# Design review: a nanobody against a Methylomonas META domain-containing protein

The target is a META domain-containing protein from an unclassified Methylomonas.

Target sequence: MFKNFRLPRRCLLVLPLLWISACAVVDGDASVGREAQADAAIKDRVWQLSRFDADAGDESFTVGASDRYTLTLLADGSYRVKADCNRMQGAYRLESERRIALSLGAATLAECGPDSHYAQYLRQLSEVRQFEVIDKTGQLKLITDKGRLIFDPAEHEAP

Starting nanobody, numbered sequentially along the chain: QVQLQESGGGLVQPGGSLRLSCAASGRTESLAIGGWFRQAPGKGREFVASINLIVGTTDYTDSVKGRFTISRDNAKNTMYLQMNNLKPEDTATYYCARGSGLRLSRPAEDYQHWGQGTQVTVSS

Backbone model:
Amino acid sequence: MFKNFRLPRRCLLVLPLLWISACAVVDGDASVGREAQADAAIKDRVWQLSRFDADAGDESFTVGASDRYTLTLLADGSYRVKADCNRMQGAYRLESERRIALSLGAATLAECGPDSHYAQYLRQLSEVRQFEVIDKTGQLKLITDKGRLIFDPAEHEAP
Amino acid sequence: QVQLQESGGGLVQPGGSLRLSCAASGRTESLAIGGWFRQAPGKGREFVASINLIVGTTDYTDSVKGRFTISRDNAKNTMYLQMNNLKPEDTATYYCARGSGLRLSRPAEDYQHWGQGTQVTVSS
Repeated sequence: MFKNFRLPRRCLLVLPLLWISACAVVDGDASVGREAQADAAIKDRVWQLSRFDADAGDESFTVGASDRYTLTLLADGSYRVKADCNRMQGAYRLESERRIALSLGAATLAECGPDSHYAQYLRQLSEVRQFEVIDKTGQLKLITDKGRLIFDPAEHEAP
Repeated sequence: QVQLQESGGGLVQPGGSLRLSCAASGRTESLAIGGWFRQAPGKGREFVASINLIVGTTDYTDSVKGRFTISRDNAKNTMYLQMNNLKPEDTATYYCARGSGLRLSRPAEDYQHWGQGTQVTVSS
């Protein structure tokens, strides 16, 4: 008669029934809470680019403590980008698993000079997939196809 | 509204070349990505190439890499597909498309505006 016992061997009855409540509460609520906290933490502040850490085979770059390269994610679902002498803005969406998608509203495309990082910064933003807030440092990481953009929070809030 | 018009299709021998154009009109300022798709008879529409019209990055399906080049002329609001070393398996109706995402994308559903298509036939 044990052949009709169809419980999932990992979740249900290797563990007591009391564990069902603990598992659901701990994993589900904690995961949702962390995503909501991460979403709130990135909004309505200016993020100043510090560097791009490239994956193997691609080129990294560092910017000093500078407000020349920024990102602001507004609570109304819009974003603003300063890319040296260029500006870009549009809408963003935050999705499950810390995914982020940007769409274009408007952009400028002036040449900022040979030492500017504007072209690679905009290129990496166009390839963004996910975001993380680094708990230890308060930095924002944008994960792209070719690496990671690392941002510091600005000293003052966006206007 | 936004209109896309392909041109440059035709009949060509294997090994030949064609240049497709996609002229856009209307409000396209928020349409950052452009793409080319193709559909052979009895087959689904497939991704060929895409370009980010802001930053100039490109993506190609494997079967066309090194033979096809997507490009843009933003002053003319036009994108192009240069097709070299054409093969019989490149025979299809080619469609241009534009989308509002900032990230390059292969799925056709990420493109909101489409041209009517232009025929490319590669035949000896």

Every structure and binding outcome described here is a computational prediction, not a measurement.

Step 1. The binder takes two mutations, V55→W in CDR2 and L102→F in CDR3. V55 rests against target L122 and R123, while binder L102 contacts target M88, L102 and S126 and forms a backbone hydrogen bond with target L102. The double mutant should bind more avidly than the starting design, and it becomes the parent sequence. W55 extends its contacts to target A119 and S126, and F102 lies against target M88, S103, L104 and S126. Binder E29 gains target A106 and A107, I54 trades target L104 for L122, and binder A32 and T57 lose their contacts. Greater hydrophobic burial may help, but this step cannot credit either mutation alone.

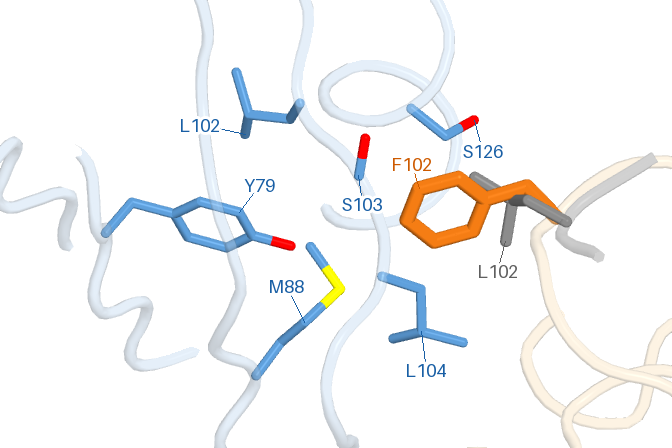
L102→F near target Y79, M88, L102, L104 and S126, with the old binder laid onto the new pose, the old side chain gray, the new one orange and target residues blue. These views use one predicted model apiece and draw its polar contacts as dashes; the text follows the consensus of the predictions, so the two can differ.

Step 2. S30→G removes a CDR1 side chain that grazes target L104 and G105. In this model, the mutation appears to leave the binder worse at binding, and serine stays. G30 brushes the same residues and target A106. The contacts explain little, though glycine may make the loop too flexible.

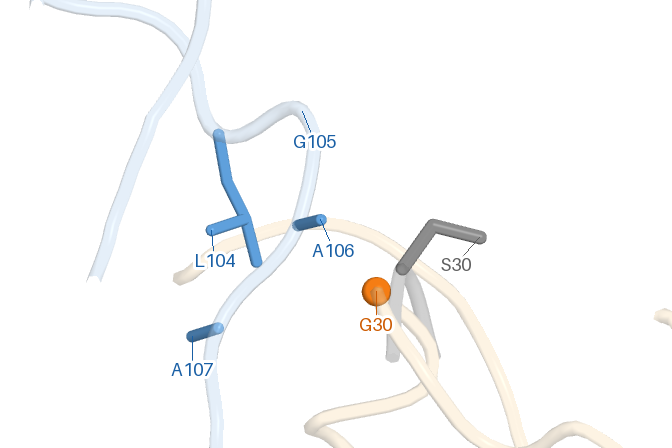
S30→G beside target L104, G105, A106 and A107.

Step 3. G101→L adds a side chain in CDR3, where glycine only skims target L104. The predicted effect is favorable for binding, and L101 joins the parent sequence. The leucine lightly touches target A101, L102 and S103, and the binder shifts position. Binder S30 now meets target G105, A32 meets target L104, and S100 forms a backbone hydrogen bond with that same leucine. Binder E29 releases target A106 and A107, and I54 releases target L109. Since L101 touches so little, it may work by settling CDR3 along the target strand.

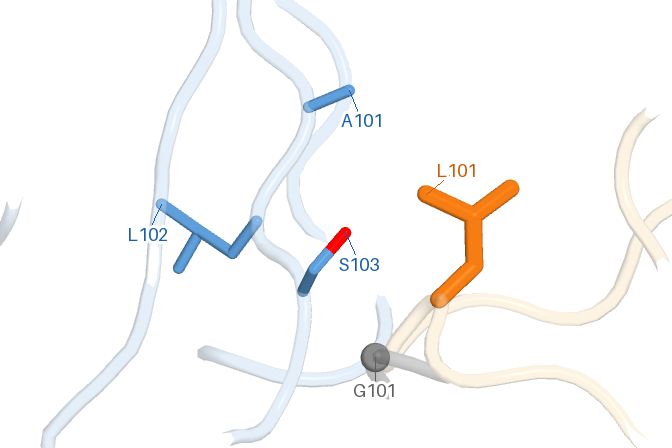
G101→L beside target A101, L102 and S103, with the old binder laid onto the new pose.

Step 4. N52→Y changes a CDR2 residue in marginal contact with target S126. The computed verdict is greatly reduced binding, so asparagine stays. The mutant cannot be placed reliably on the target. There may be too little room for a tyrosine ring here.

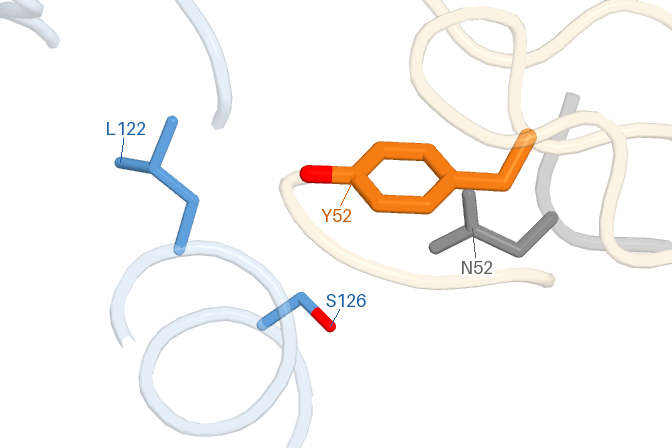
N52→Y near target L122 and S126.

Step 5. A108→P alters a CDR3 residue with no consistent target contact. The mutant should bind about as well as the parent sequence and is not carried forward. Proline also stays clear of the target, which probably explains the tolerance, although binder R103 gains contact with target R129.

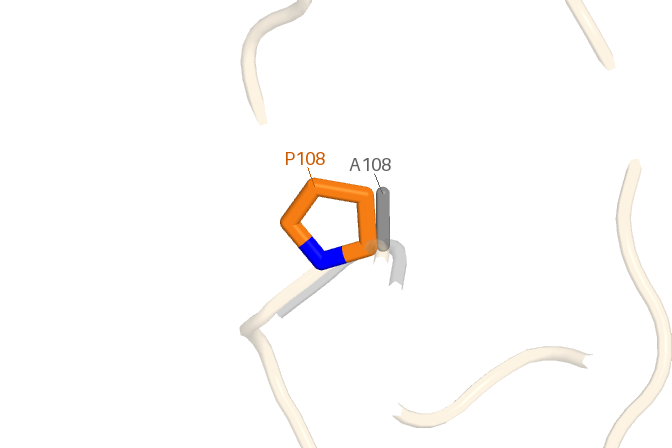
A108→P, with no target residue near enough to draw.

Step 6. E29→V replaces an acidic CDR1 residue that just reaches target L104. In this model, the mutation appears to weaken binding, and glutamate stays. Valine makes the same faint contact, and binder R103 again meets target R129. These contacts do not explain the loss.

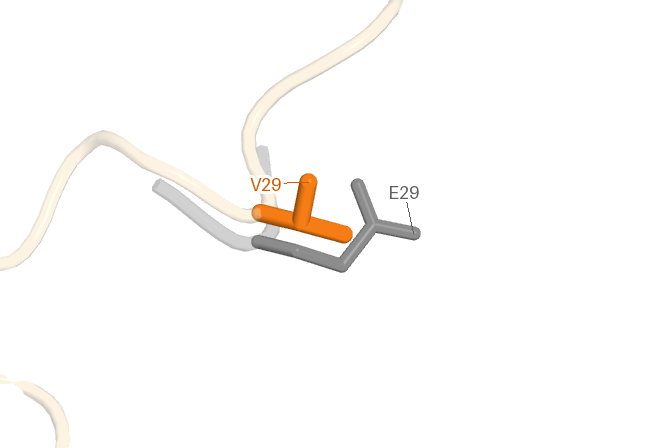
E29→V, with no target residue near enough to draw.

Step 7. L101→F puts an aromatic ring where the binder's leucine brushes target A101, L102 and S103. The predicted effect is strongly unfavorable for binding, and the parent sequence stands. F101 leans on target R93, and binder R103 gains a backbone hydrogen bond with target S126, but binder F102 loses its packing against target L102 and L125. In this background, the new ring seems to unseat its neighbor.

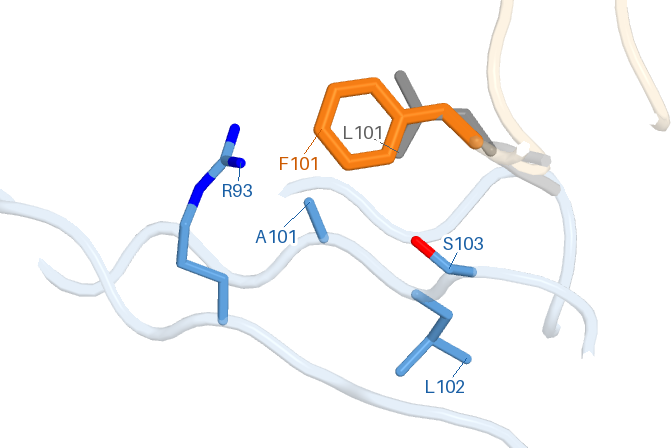
L101→F with target R93, A101, L102 and S103.

Step 8. L101→M swaps the same leucine, with its light hold on target A101, L102 and S103, for an unbranched side chain. The computed verdict is reduced binding, so leucine stays. M101 settles against target A101, and binder R103 again bonds to the backbone of target S126. Closer contact is evidently not enough, and leucine's shape may support the loop better.

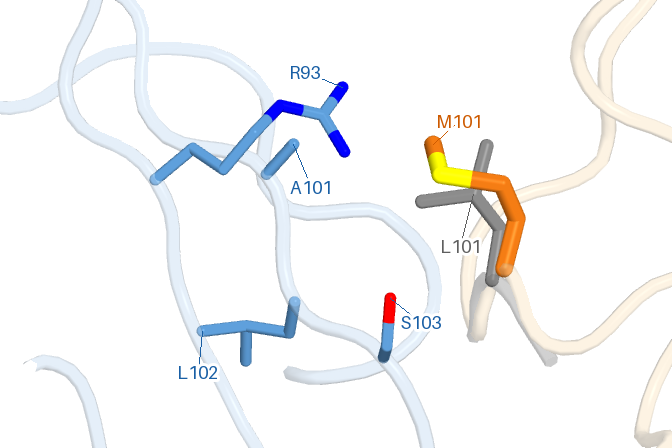
L101→M with target R93, A101, L102 and S103.

Step 9. W55→D introduces a charge where the binder's tryptophan covers target A119, L122 and R123. The mutant should bind far less avidly than the parent sequence and is dropped. No dependable arrangement of the complex emerges. Although target R123 is positively charged, this helical patch probably calls for nonpolar contact, and stripping water from a carboxylate beside target L122 would be costly.

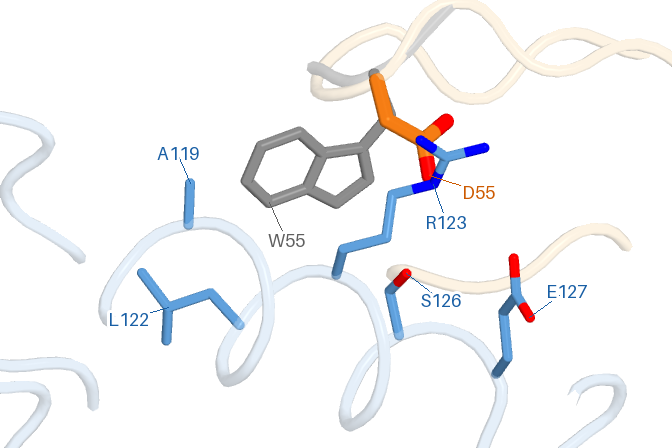
W55→D near target A119, L122, R123 and S126, with the variant laid onto the earlier design's pose.

Step 10. F102→H changes the CDR3 ring that sits among target M88, L102, L125 and S126, at a residue whose backbone bonds to target L102. In this model, the mutation appears to leave the binder much worse at binding, and phenylalanine stays. Histidine keeps the backbone bond, contacts target M88, S103, L104 and S126, and hydrogen-bonds to target Y79 and the L104 backbone. It no longer packs against target L102 or L125, and the new polar bonds apparently cannot repay that loss.

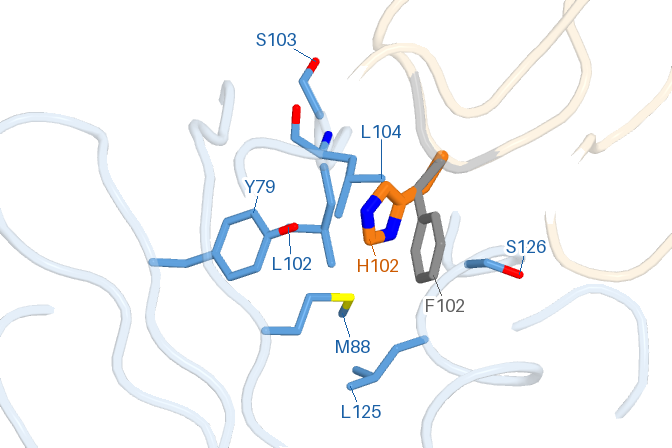
F102→H among target Y79, M88, L102, L104, L125 and S126.

Step 11. F102→N places a small amide where the binder's ring meets target M88, L102, L125 and S126. The predicted effect is strongly unfavorable for binding, and the parent sequence is unchanged. The binder moves on the target. Asparagine retains the backbone bond and its contacts with target L102 and S126, but loses M88 and L125. Like histidine, it is probably too polar for this pocket, and it fills less space.

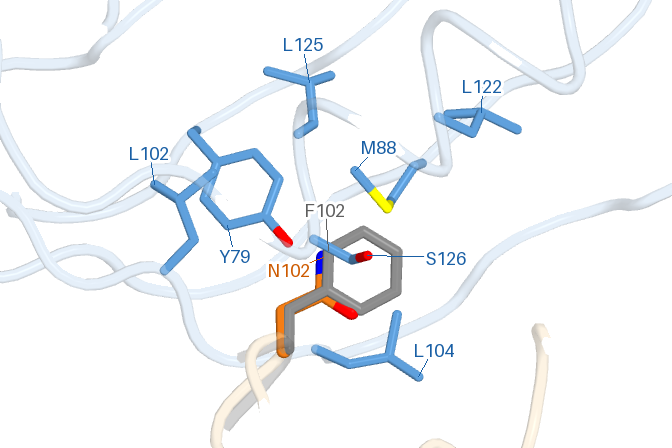
F102→N among target M88, L102, L104, L125 and S126.

Step 12. W55→V restores the starting CDR2 residue in place of the tryptophan lying on target A119, L122 and R123. The computed verdict is greatly improved binding, and this becomes the parent sequence. Valine keeps target L122 and R123, while binder I54 regains target L104 and L109 and binder T57 regains target R123. A compact nonpolar side chain seems to let the whole loop seat itself. This suggests that F102 drove the gain in step 1, though position 101 has changed since then.

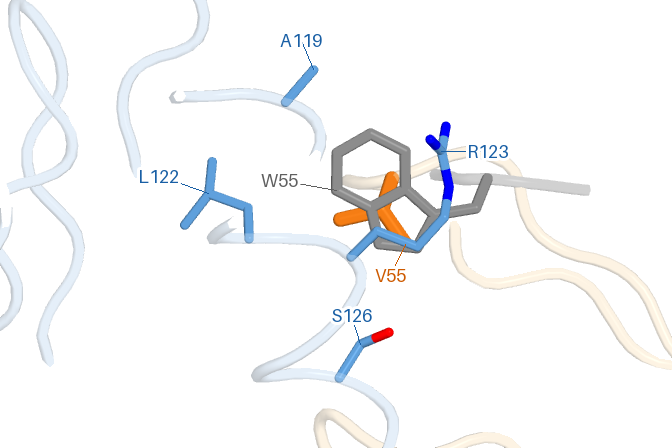
W55→V against target A119, L122, R123 and S126.

Step 13. A32→Y enlarges a CDR1 residue whose methyl group rests on target L104. The mutant should bind much less avidly than the parent sequence, so alanine stays. The prediction gives no trustworthy placement for the binder. A likely reason is that tyrosine cannot fit where alanine approaches the target so closely.

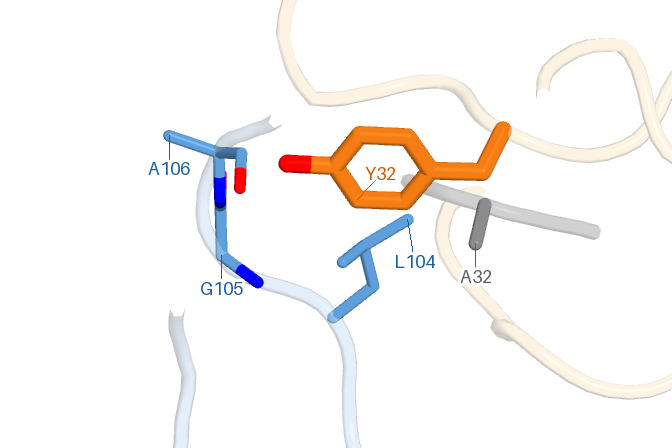
A32→Y beside target L104, G105 and A106.

Step 14. S30→N in CDR1 and L101→F in CDR3 come together. The serine contacts target G105, and the leucine skims target A101, L102 and S103. In this model, the pair appears to leave binding about the same, and neither is kept. N30 still meets target G105, and F101 grazes target L102 and S103. Binder R103 moves its hydrogen bond from the backbone of target V128 to that of E127 and gains a salt bridge with target D145. The large penalty of step 7 is absent, but either V55 or N30 could account for that.

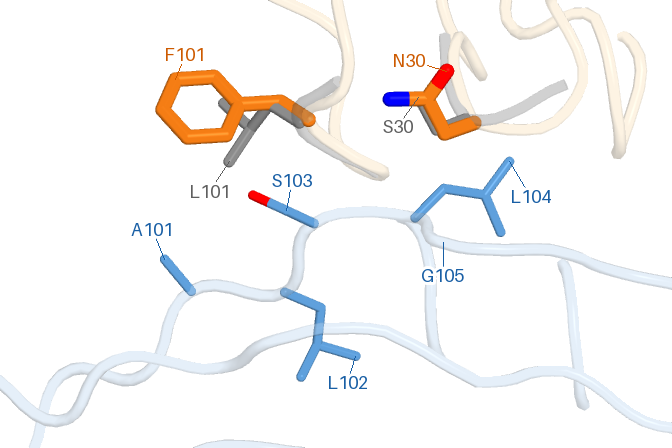
S30→N and L101→F with target A101, L102, S103, L104 and G105.

Step 15. F102→I substitutes a branched aliphatic side chain for the binder's ring amid target M88, L102, L125 and S126. The predicted effect is unfavorable for binding, and phenylalanine stays. Isoleucine keeps the backbone bond and touches target L102, S103, L104 and S126, while binder R103 rearranges as in step 14. Its nonpolar character probably suits the pocket, but it misses target M88 and L125.

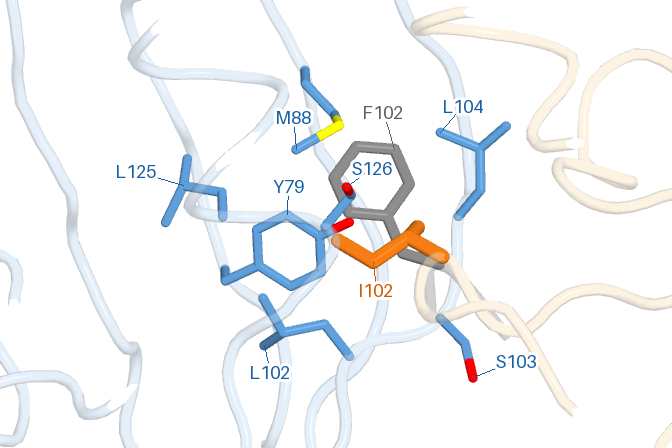
F102→I among target M88, L102, S103, L104, L125 and S126.

Step 16. F102→W enlarges the binder's ring at the same site, bounded by target M88, L102, L125 and S126. The computed verdict is reduced binding, and the parent sequence stands. Tryptophan keeps all of these contacts, adds target L104 and L122, and hydrogen-bonds to the L122 backbone. However, binder I54 loses target L104, so the extra bulk may come at the expense of CDR2 packing.

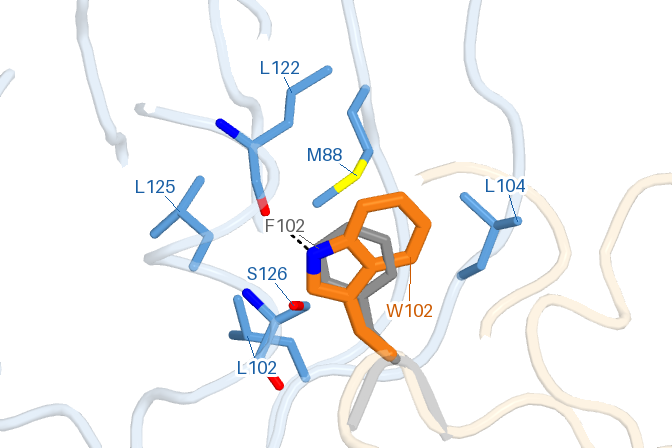
F102→W among target M88, L102, L104, L122, L125 and S126.

The best design comes from step 12. It differs from the start by G101→L and L102→F, has a confidently modelled interface, and is predicted to bind far better.

Final sequence: QVQLQESGGGLVQPGGSLRLSCAASGRTESLAIGGWFRQAPGKGREFVASINLIVGTTDYTDSVKGRFTISRDNAKNTMYLQMNNLKPEDTATYYCARGSLFRLSRPAEDYQHWGQGTQVTVSS

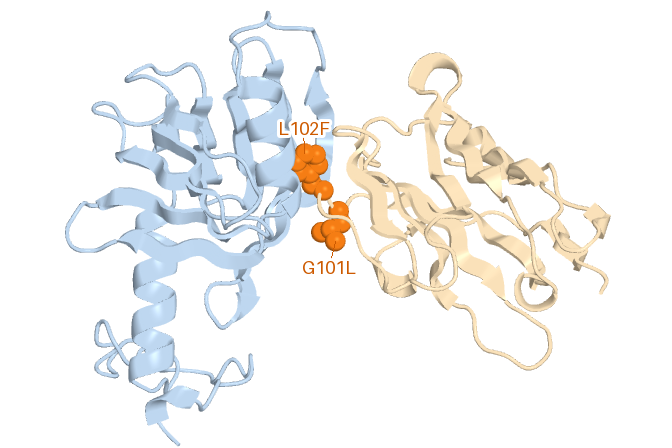
The final complex, with the target pale blue, the binder pale orange and the side chains that differ from the start as orange spheres.

The predictions favor a binder that pairs its CDR3 backbone with the target strand, through S100 to target L104 and F102 to target L102. At binder position 102, phenylalanine best suits the pocket formed by target M88, L102, L125 and S126. Isoleucine and tryptophan are expected to bind less well there, and polar histidine and asparagine much less well. Leucine is favored at binder position 101 despite its light contact, whereas the cost of phenylalanine depends on the surrounding sequence. Binder R103 extends the interface to target V128 and R129, though no step mutates it.

In CDR2, the predictions favor a compact nonpolar V55 on target L122 and R123, with I54 on target L104 and L109 and T57 on target R123. In CDR1, they favor small residues, A32 against target L104 and S30 against target G105. They disfavor tyrosine at binder positions 32 and 52, tryptophan or aspartate at 55, glycine at 30 and valine at 29. Overall, they favor nonpolar side chains sized to leave their neighbors' contacts intact.